# Mutating a minibinder against a CopZ zinc binding domain-containing protein

The target is a CopZ zinc binding domain-containing protein from Cyanophyceae.

Target sequence: MSDCCTDPLTTAVQSHQHCPRNGAKGKPVPLITLKSLLVPGALAQLNAQQSYRFCASSDCPVVYFGADGQTFEIDRLKVPVFAKDPGPEVPVCYCFDWRRHQLQDPANRHAPDDIAAHIQAKCCGCEVNNPQGRCCLADVQSAIAVSSELSSK

Starting minibinder: GFFDFDFKEFLSEFRKKVEPKFSDDEADDFLDFIEDFGFGFLLEYLRKNLDDEDDFQDFLRHFFRRNSDNRELTDAFLDFFFRHIRHQ

Predicted starting complex, target first:
């Protein structure tokens, strides 16, 4: 009974998938993303034989962690990390350089349409530009939605 | 409106369908990927701007091939999605 979803597999999966600093589940990230965005000193320490996850916790300095518990923190990346940086100048869409303050401007409410058009044209390089290794569209939408809430005071 | 079904409800039904076949962690990672991409908005945009179902399917295959690390769940998702819109 106690072995149905048991300690060896469950523990290994949780250890492998959780940020060593804060315990939150990380998101899978392609190795090419780390290869593209780590500064040279950090890149020399990259282990291509393991998988990495992105730590999305905003108050945690860890950006990437490996299955063996290795970490890379914010200062080991070539670019600022949207999930970690609340500032107005941080990119939200790295491929097309949409920054947080721009998305807060109502004149730029068409940004999701512009991004979608580039995605439709297959002109997207998120796996090498975005620290999360993913398309930015949801983050752009989120940033616009938050701005609308703050503006309605 | 445009796309006539609720995308959030669609994802919830997909989650339920794949739960017995895939681990909770695999399904969670995949649905996070779908939500992180803003896929619902992208579908809405594509419906407004593509008039050919083959082009739409080819784009979705290209998109997922470049952006998803879980091939089995990707195949299951696309199969479920195209079956769903065909029955609409």

All structures and binding effects described here are predicted by computation, and none is measured.

## Helices 2 and 3 of the binder

Round 1 makes L42I in binder helix 3, and computed binding stays about level. Leucine rests against target A116 and I119, while isoleucine keeps only A116. A similarly sized hydrophobic residue seems acceptable here, but the starting design remains the parent sequence.

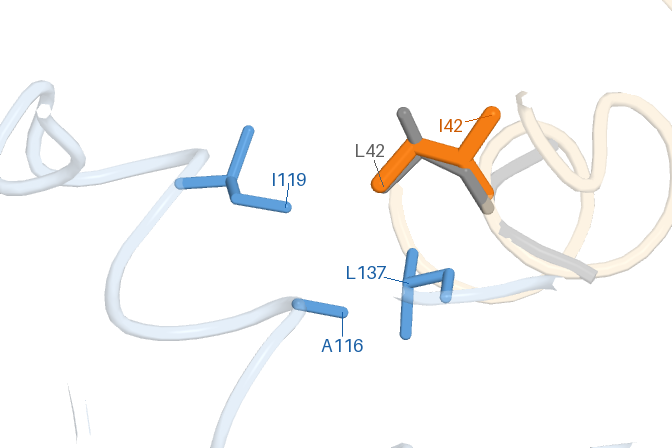
L42I beside target A116, I119 and L137, with the old side chain gray, the new one orange and target residues blue. Throughout, dashed lines are the polar contacts of just the one model drawn; some don't hold up in repeat predictions, and the text doesn't count them.

Round 2 combines F33K and L42S. Computed binding falls sharply, and both are dropped. In the parent sequence, binder F33 grazes target R134 and binder L42 covers target A116 and I119; the variant cannot be placed reliably. Lysine may repel the arginine, and serine may be too small and polar for its patch.

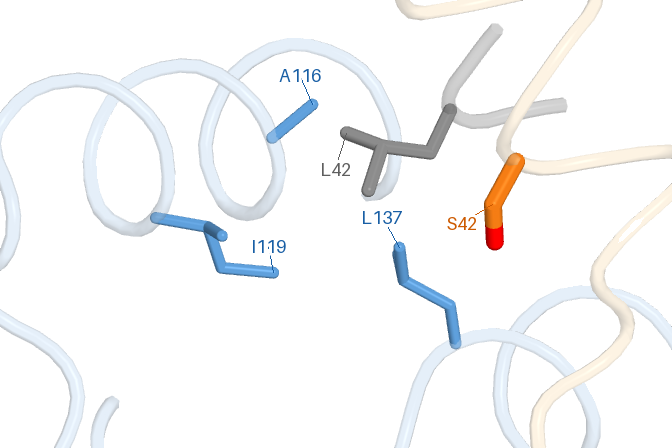
L42S with target A116, I119 and L137.

Round 3, D29L with E35D in helix 2, is far inferior by the score and is discarded. Binder D29 forms salt bridges with target K25 and R53 and lies against target P28, whereas binder E35 has no stable partner. No dependable complex emerges, but losing the charge at 29 is the likelier cause.

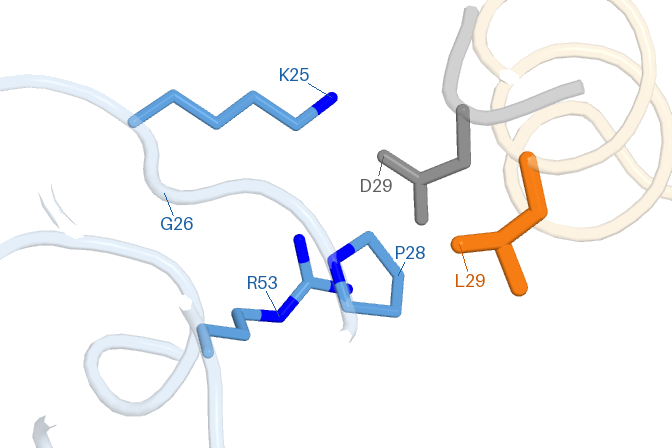
D29L with target K25, P28 and R53.

Round 4 introduces F37I in helix 2, and computed binding goes up. Phenylalanine contacts target C135; isoleucine reaches target R134 as well. Binder D36 meanwhile trades its salt bridge to that arginine for a backbone hydrogen bond. The compact, branched side chain may fit this target loop better, and it enters the parent sequence.

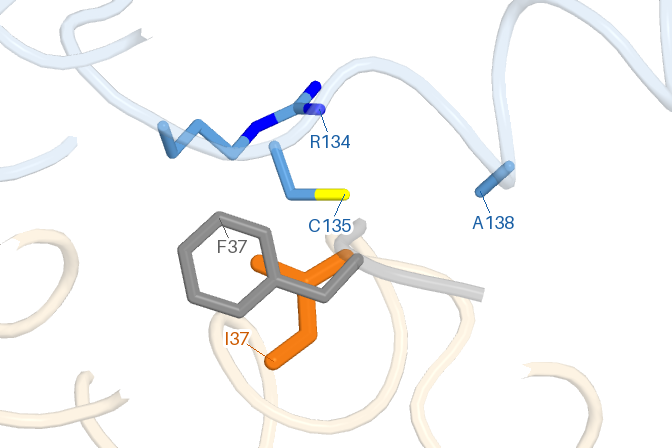
F37I with target R134, C135 and A138.

Round 5 pairs D29L with F41H and is predicted to bind much more weakly, so neither stays. The variant has no trustworthy placement. Leucine cannot make the salt bridges of binder D29, and histidine is more polar than the phenylalanine lying on target P112, D113, L137 and Q141. The recurrence of D29L casts suspicion on it without isolating it.

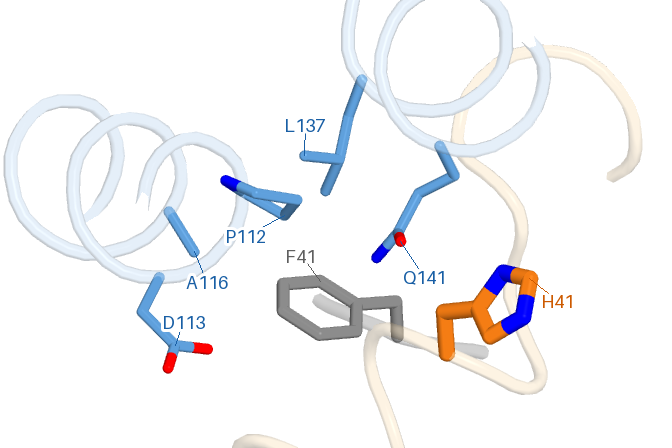
F41H with target P112, D113, L137 and Q141.

Round 6, F41Y with F59M, is expected to enhance affinity. Binder Y41 stays against target P112, L137 and Q141 and adds a hydrogen bond to target D113, a natural use for a hydroxyl. On helix 4, binder M59 preserves the contacts with target I119, Q120 and K122. The new bond is a plausible explanation, though either mutation could contribute. Both carry forward.

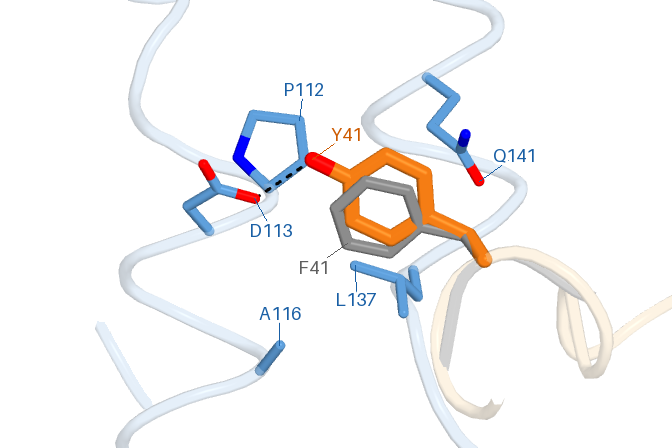
F41Y with target P112, D113, L137 and Q141.

Round 7 tests D36G and L46R; computed binding drops steeply, and the parent sequence stands. Glycine gives up the aspartate's salt bridge to target K27 and its backbone hydrogen bond to target R134, and may loosen helix 2. Binder R46 loses the leucine's contact with target Q120. Either loss could matter.

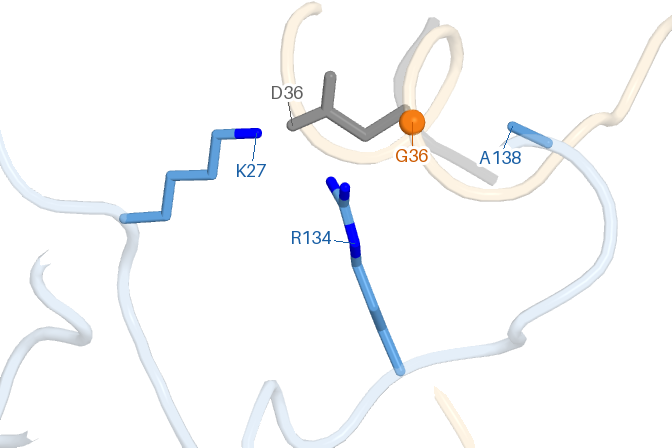
D36G with target K27, R134 and A138.

Round 8, L42A with L50T, is expected to reduce affinity greatly and is not kept. Binder L42 fits among target A116, I119 and L137, but alanine only brushes the last. In the following binder loop, T50 replaces packing on target Q120 with a hydrogen bond. That bond probably cannot repay a gap in the hydrophobic patch.

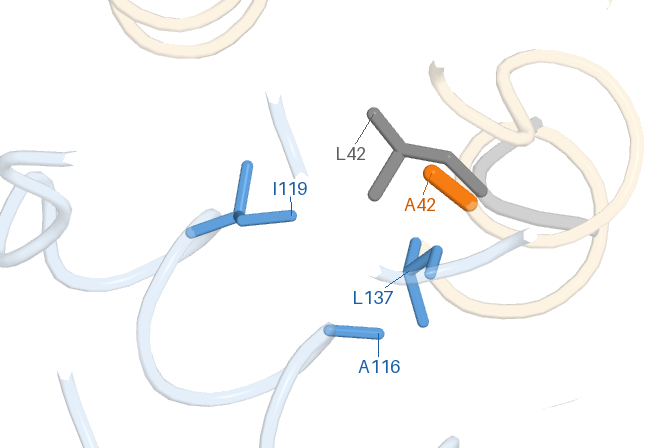
L42A with target A116, I119 and L137.

## Contacts along the target's loops

Round 9 brings together D28Y, D29W and R66Y. The variant is far inferior by the score, has no reliable bound arrangement and is set aside. Binder D28 only skims target K25, but binder D29 pairs with target K25 and R53. Binder R66 pairs with target E127 and hydrogen bonds to the backbone of target C124. Bulky neutral rings presumably cannot replace these charge pairs.

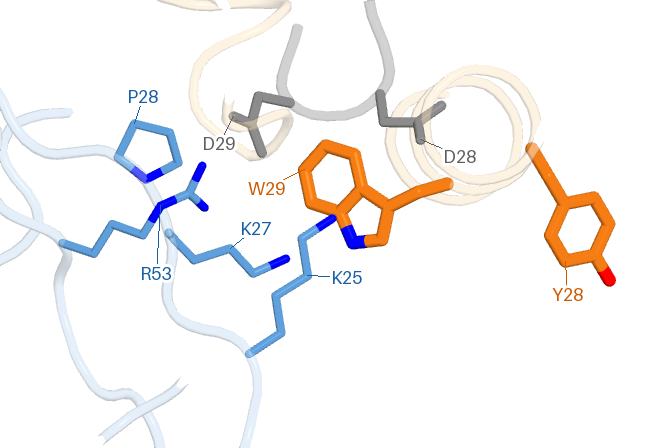
D29W and D28Y near target K25, K27, P28 and R53, with the variant laid onto the earlier design's pose.

Round 10 makes H62Y and D69Q, and the design is predicted to bind more tightly. Binder Y62 still leans on target K122 and now hydrogen bonds to its backbone. In the loop after helix 4, binder D69 hardly reaches target P28, V29 and P30, whereas glutamine settles against them and hydrogen bonds to the P28 backbone. Longer reach may help at both sites, and both join the parent sequence.

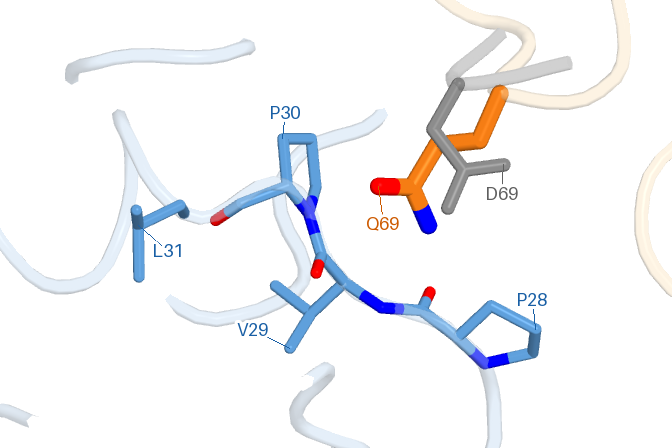
D69Q with target P28, V29 and P30.

Round 11, F33Y with Y62F, leaves computed binding essentially unchanged and is not adopted. Binder Y33 makes fuller contact with target R134, while binder F62 stays against target K122 without the backbone hydrogen bond. Gain and loss may cancel, or both may be minor.

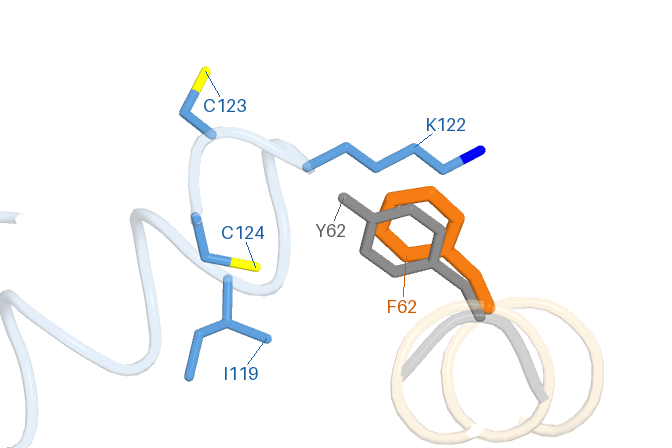
Y62F with target I119, K122 and C124.

Round 12 reverses a charge with E35K and is about even by the score. Either side chain only grazes target A138, which probably explains the indifference. The parent sequence keeps E35.

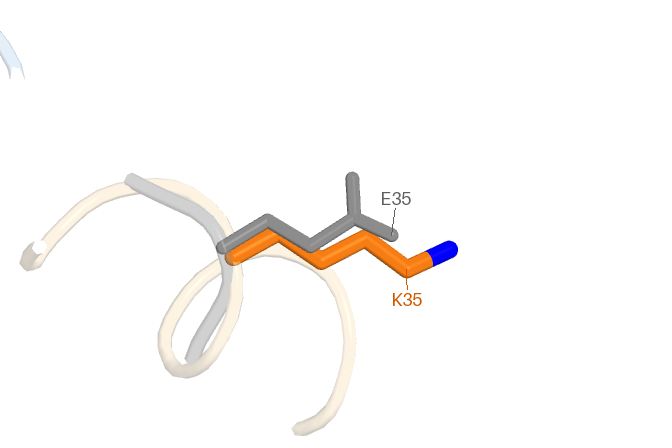
E35K, with no target residue close enough to be drawn.

Round 13 tries D28N, with little expected effect on affinity. Both residues make only glancing contact with target K25, and binder D32 gains a salt bridge to that lysine. The charge at 28 appears dispensable, but the mutation is not carried forward.

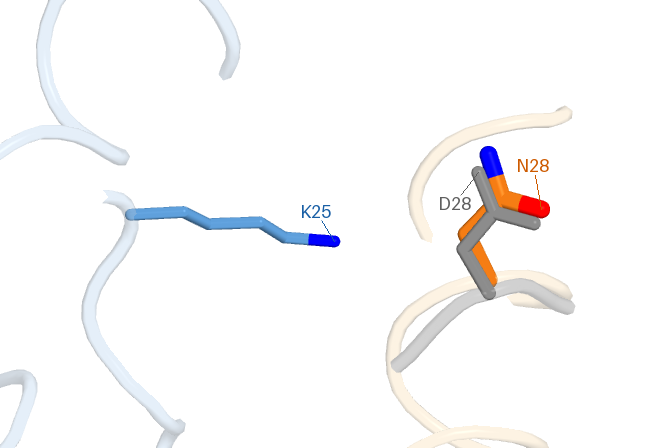
D28N with target K25.

## The target's helical face and its borders

Round 14 combines Y41N, L46F and M59L; computed binding holds roughly steady, and none is retained. Asparagine loses the tyrosine's packing and its hydrogen bond to target D113. However, binder F46 and L59 both reach target I119, F46 makes a backbone hydrogen bond to target Q120, and binder K48 pairs with target D113. These gains may offset the missing ring.

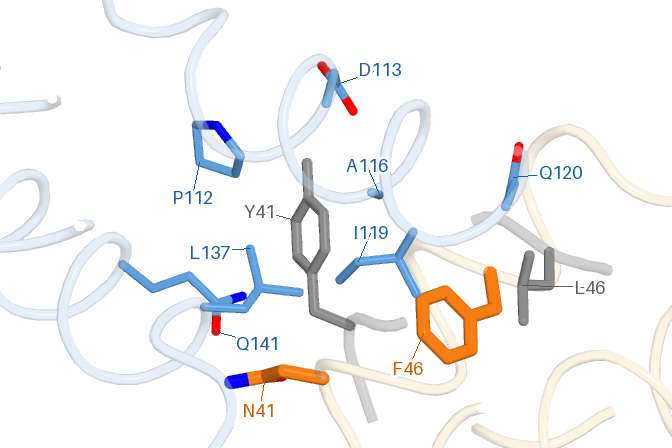
Y41N and L46F with target P112, D113, I119, Q120 and Q141.

Round 15, L42A with Y45W, is predicted to bind more weakly and is dropped. Tryptophan keeps the tyrosine's contacts with target D113, A116 and A117, adding a hydrogen bond to D113 and contact with target Q120, which binder L46 loses. Alanine again abandons target A116 and I119, suggesting that a larger neighbor cannot make up for lost bulk at 42.

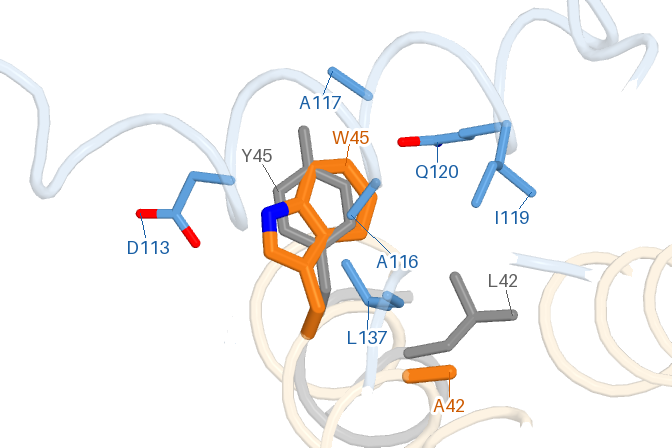
Y45W and L42A with target D113, A116, A117, I119 and Q120.

Round 16 makes Y41Q and Y45T, which are roughly neutral by the score. The binder shifts position: its Q41 keeps only target Q141, and its T45 leaves target D113, A116 and A117 to touch target L137 and hydrogen bond to target Q141. Binder L46 moves onto target A116. This rearrangement may compensate for the smaller side chains; the parent sequence is unchanged.

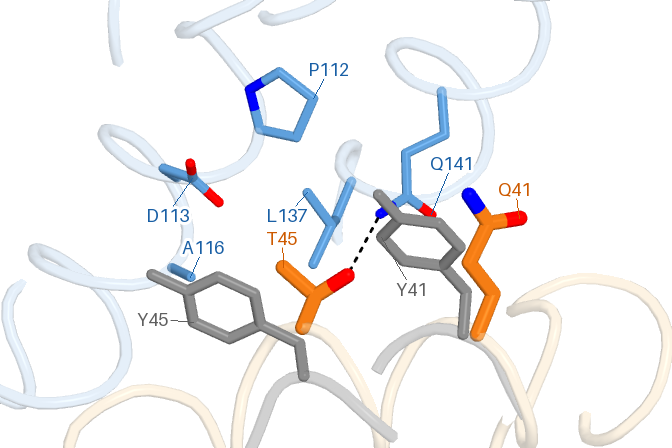
Y45T and Y41Q near target D113, A116, L137 and Q141, with the old binder laid onto the new pose.

Round 17 introduces F5V, L42I and R66K. The variant is superior by the score and becomes the parent sequence. Binder I42 contacts target L137 as well as A116 and I119. Binder K66 preserves the salt bridge to target E127 and the hydrogen bond to the target C124 backbone, and now also nestles against that cysteine. Binder D32 gains a salt bridge to target K25, while position 5 has no lasting target contact before or after. L42I alone is neutral in round 1, so no single mutation can take the credit.

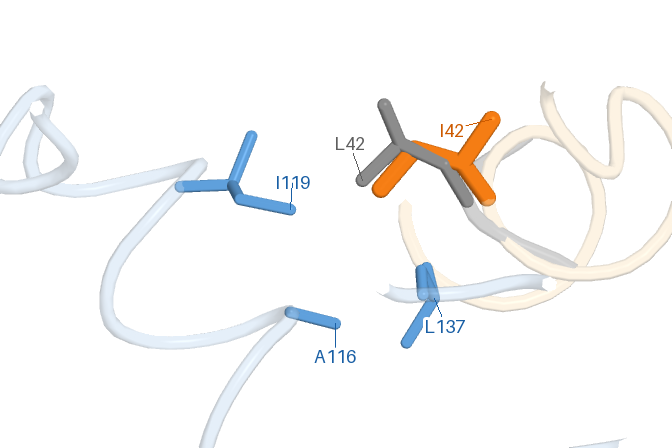
L42I with target A116, I119 and L137.

Round 18, F33M with F63H, produces no clear change in computed binding and is not kept. Binder M33 gains contact with target R134, and binder H63 meets target I119 and C135 as phenylalanine does. A salt bridge forms between binder D36 and target R134 as the one between binder D32 and target K25 disappears, perhaps an even trade.

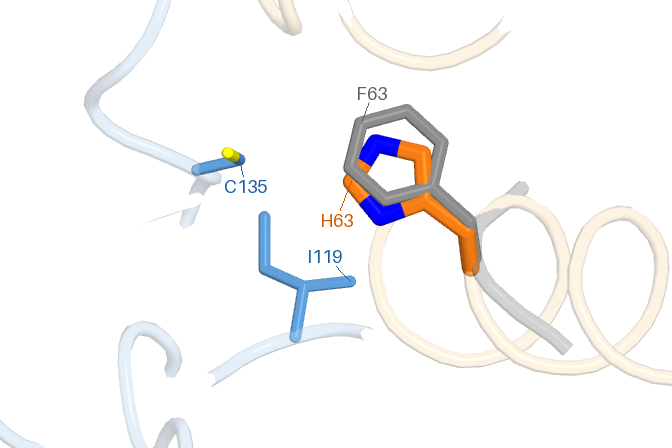
F63H with target I119 and C135.

## The whole interface

The best design comes from round 17 and is predicted to bind far more tightly than the start, with a confidently modelled interface. It carries F5V, F37I, F41Y, L42I, F59M, H62Y, R66K and D69Q.

Final sequence: GFFDVDFKEFLSEFRKKVEPKFSDDEADDFLDFIEDIGFGYILEYLRKNLDDEDDFQDMLRYFFRKNSQNRELTDAFLDFFFRHIRHQ

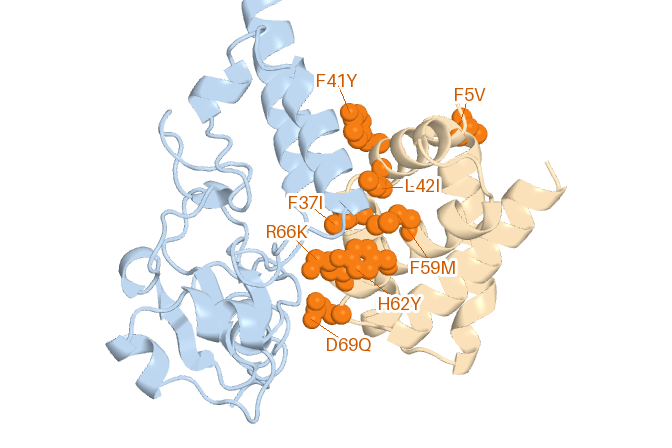
The final complex, with the target pale blue, the binder pale orange and side chains that differ from the start as orange spheres.

The predictions favor a hydrophobic center over target A116, I119, C135 and L137: isoleucine at binder position 37, leucine or isoleucine at 42, and support from binder M59 and F63. Binder Y41 and Y45 suit the surface around target D113, although smaller polar residues are tolerated when other contacts rearrange. Binder L46 and L50 cover target Q120.

Around that center, they favor complementary charge: acidic binder residues at 29 and 36 facing target K25, R53 and K27, and a basic one at 66 facing target E127. Binder Y62 and Q69 are long enough to reach the target loops at K122 and P28. Binder positions 28 and 35 appear permissive.

The changes to avoid, each seen only in combination with others, are shrinking binder position 42 to alanine or serine, removing the charge at 29, 36 or 66, and placing a positive charge at 33 or 46.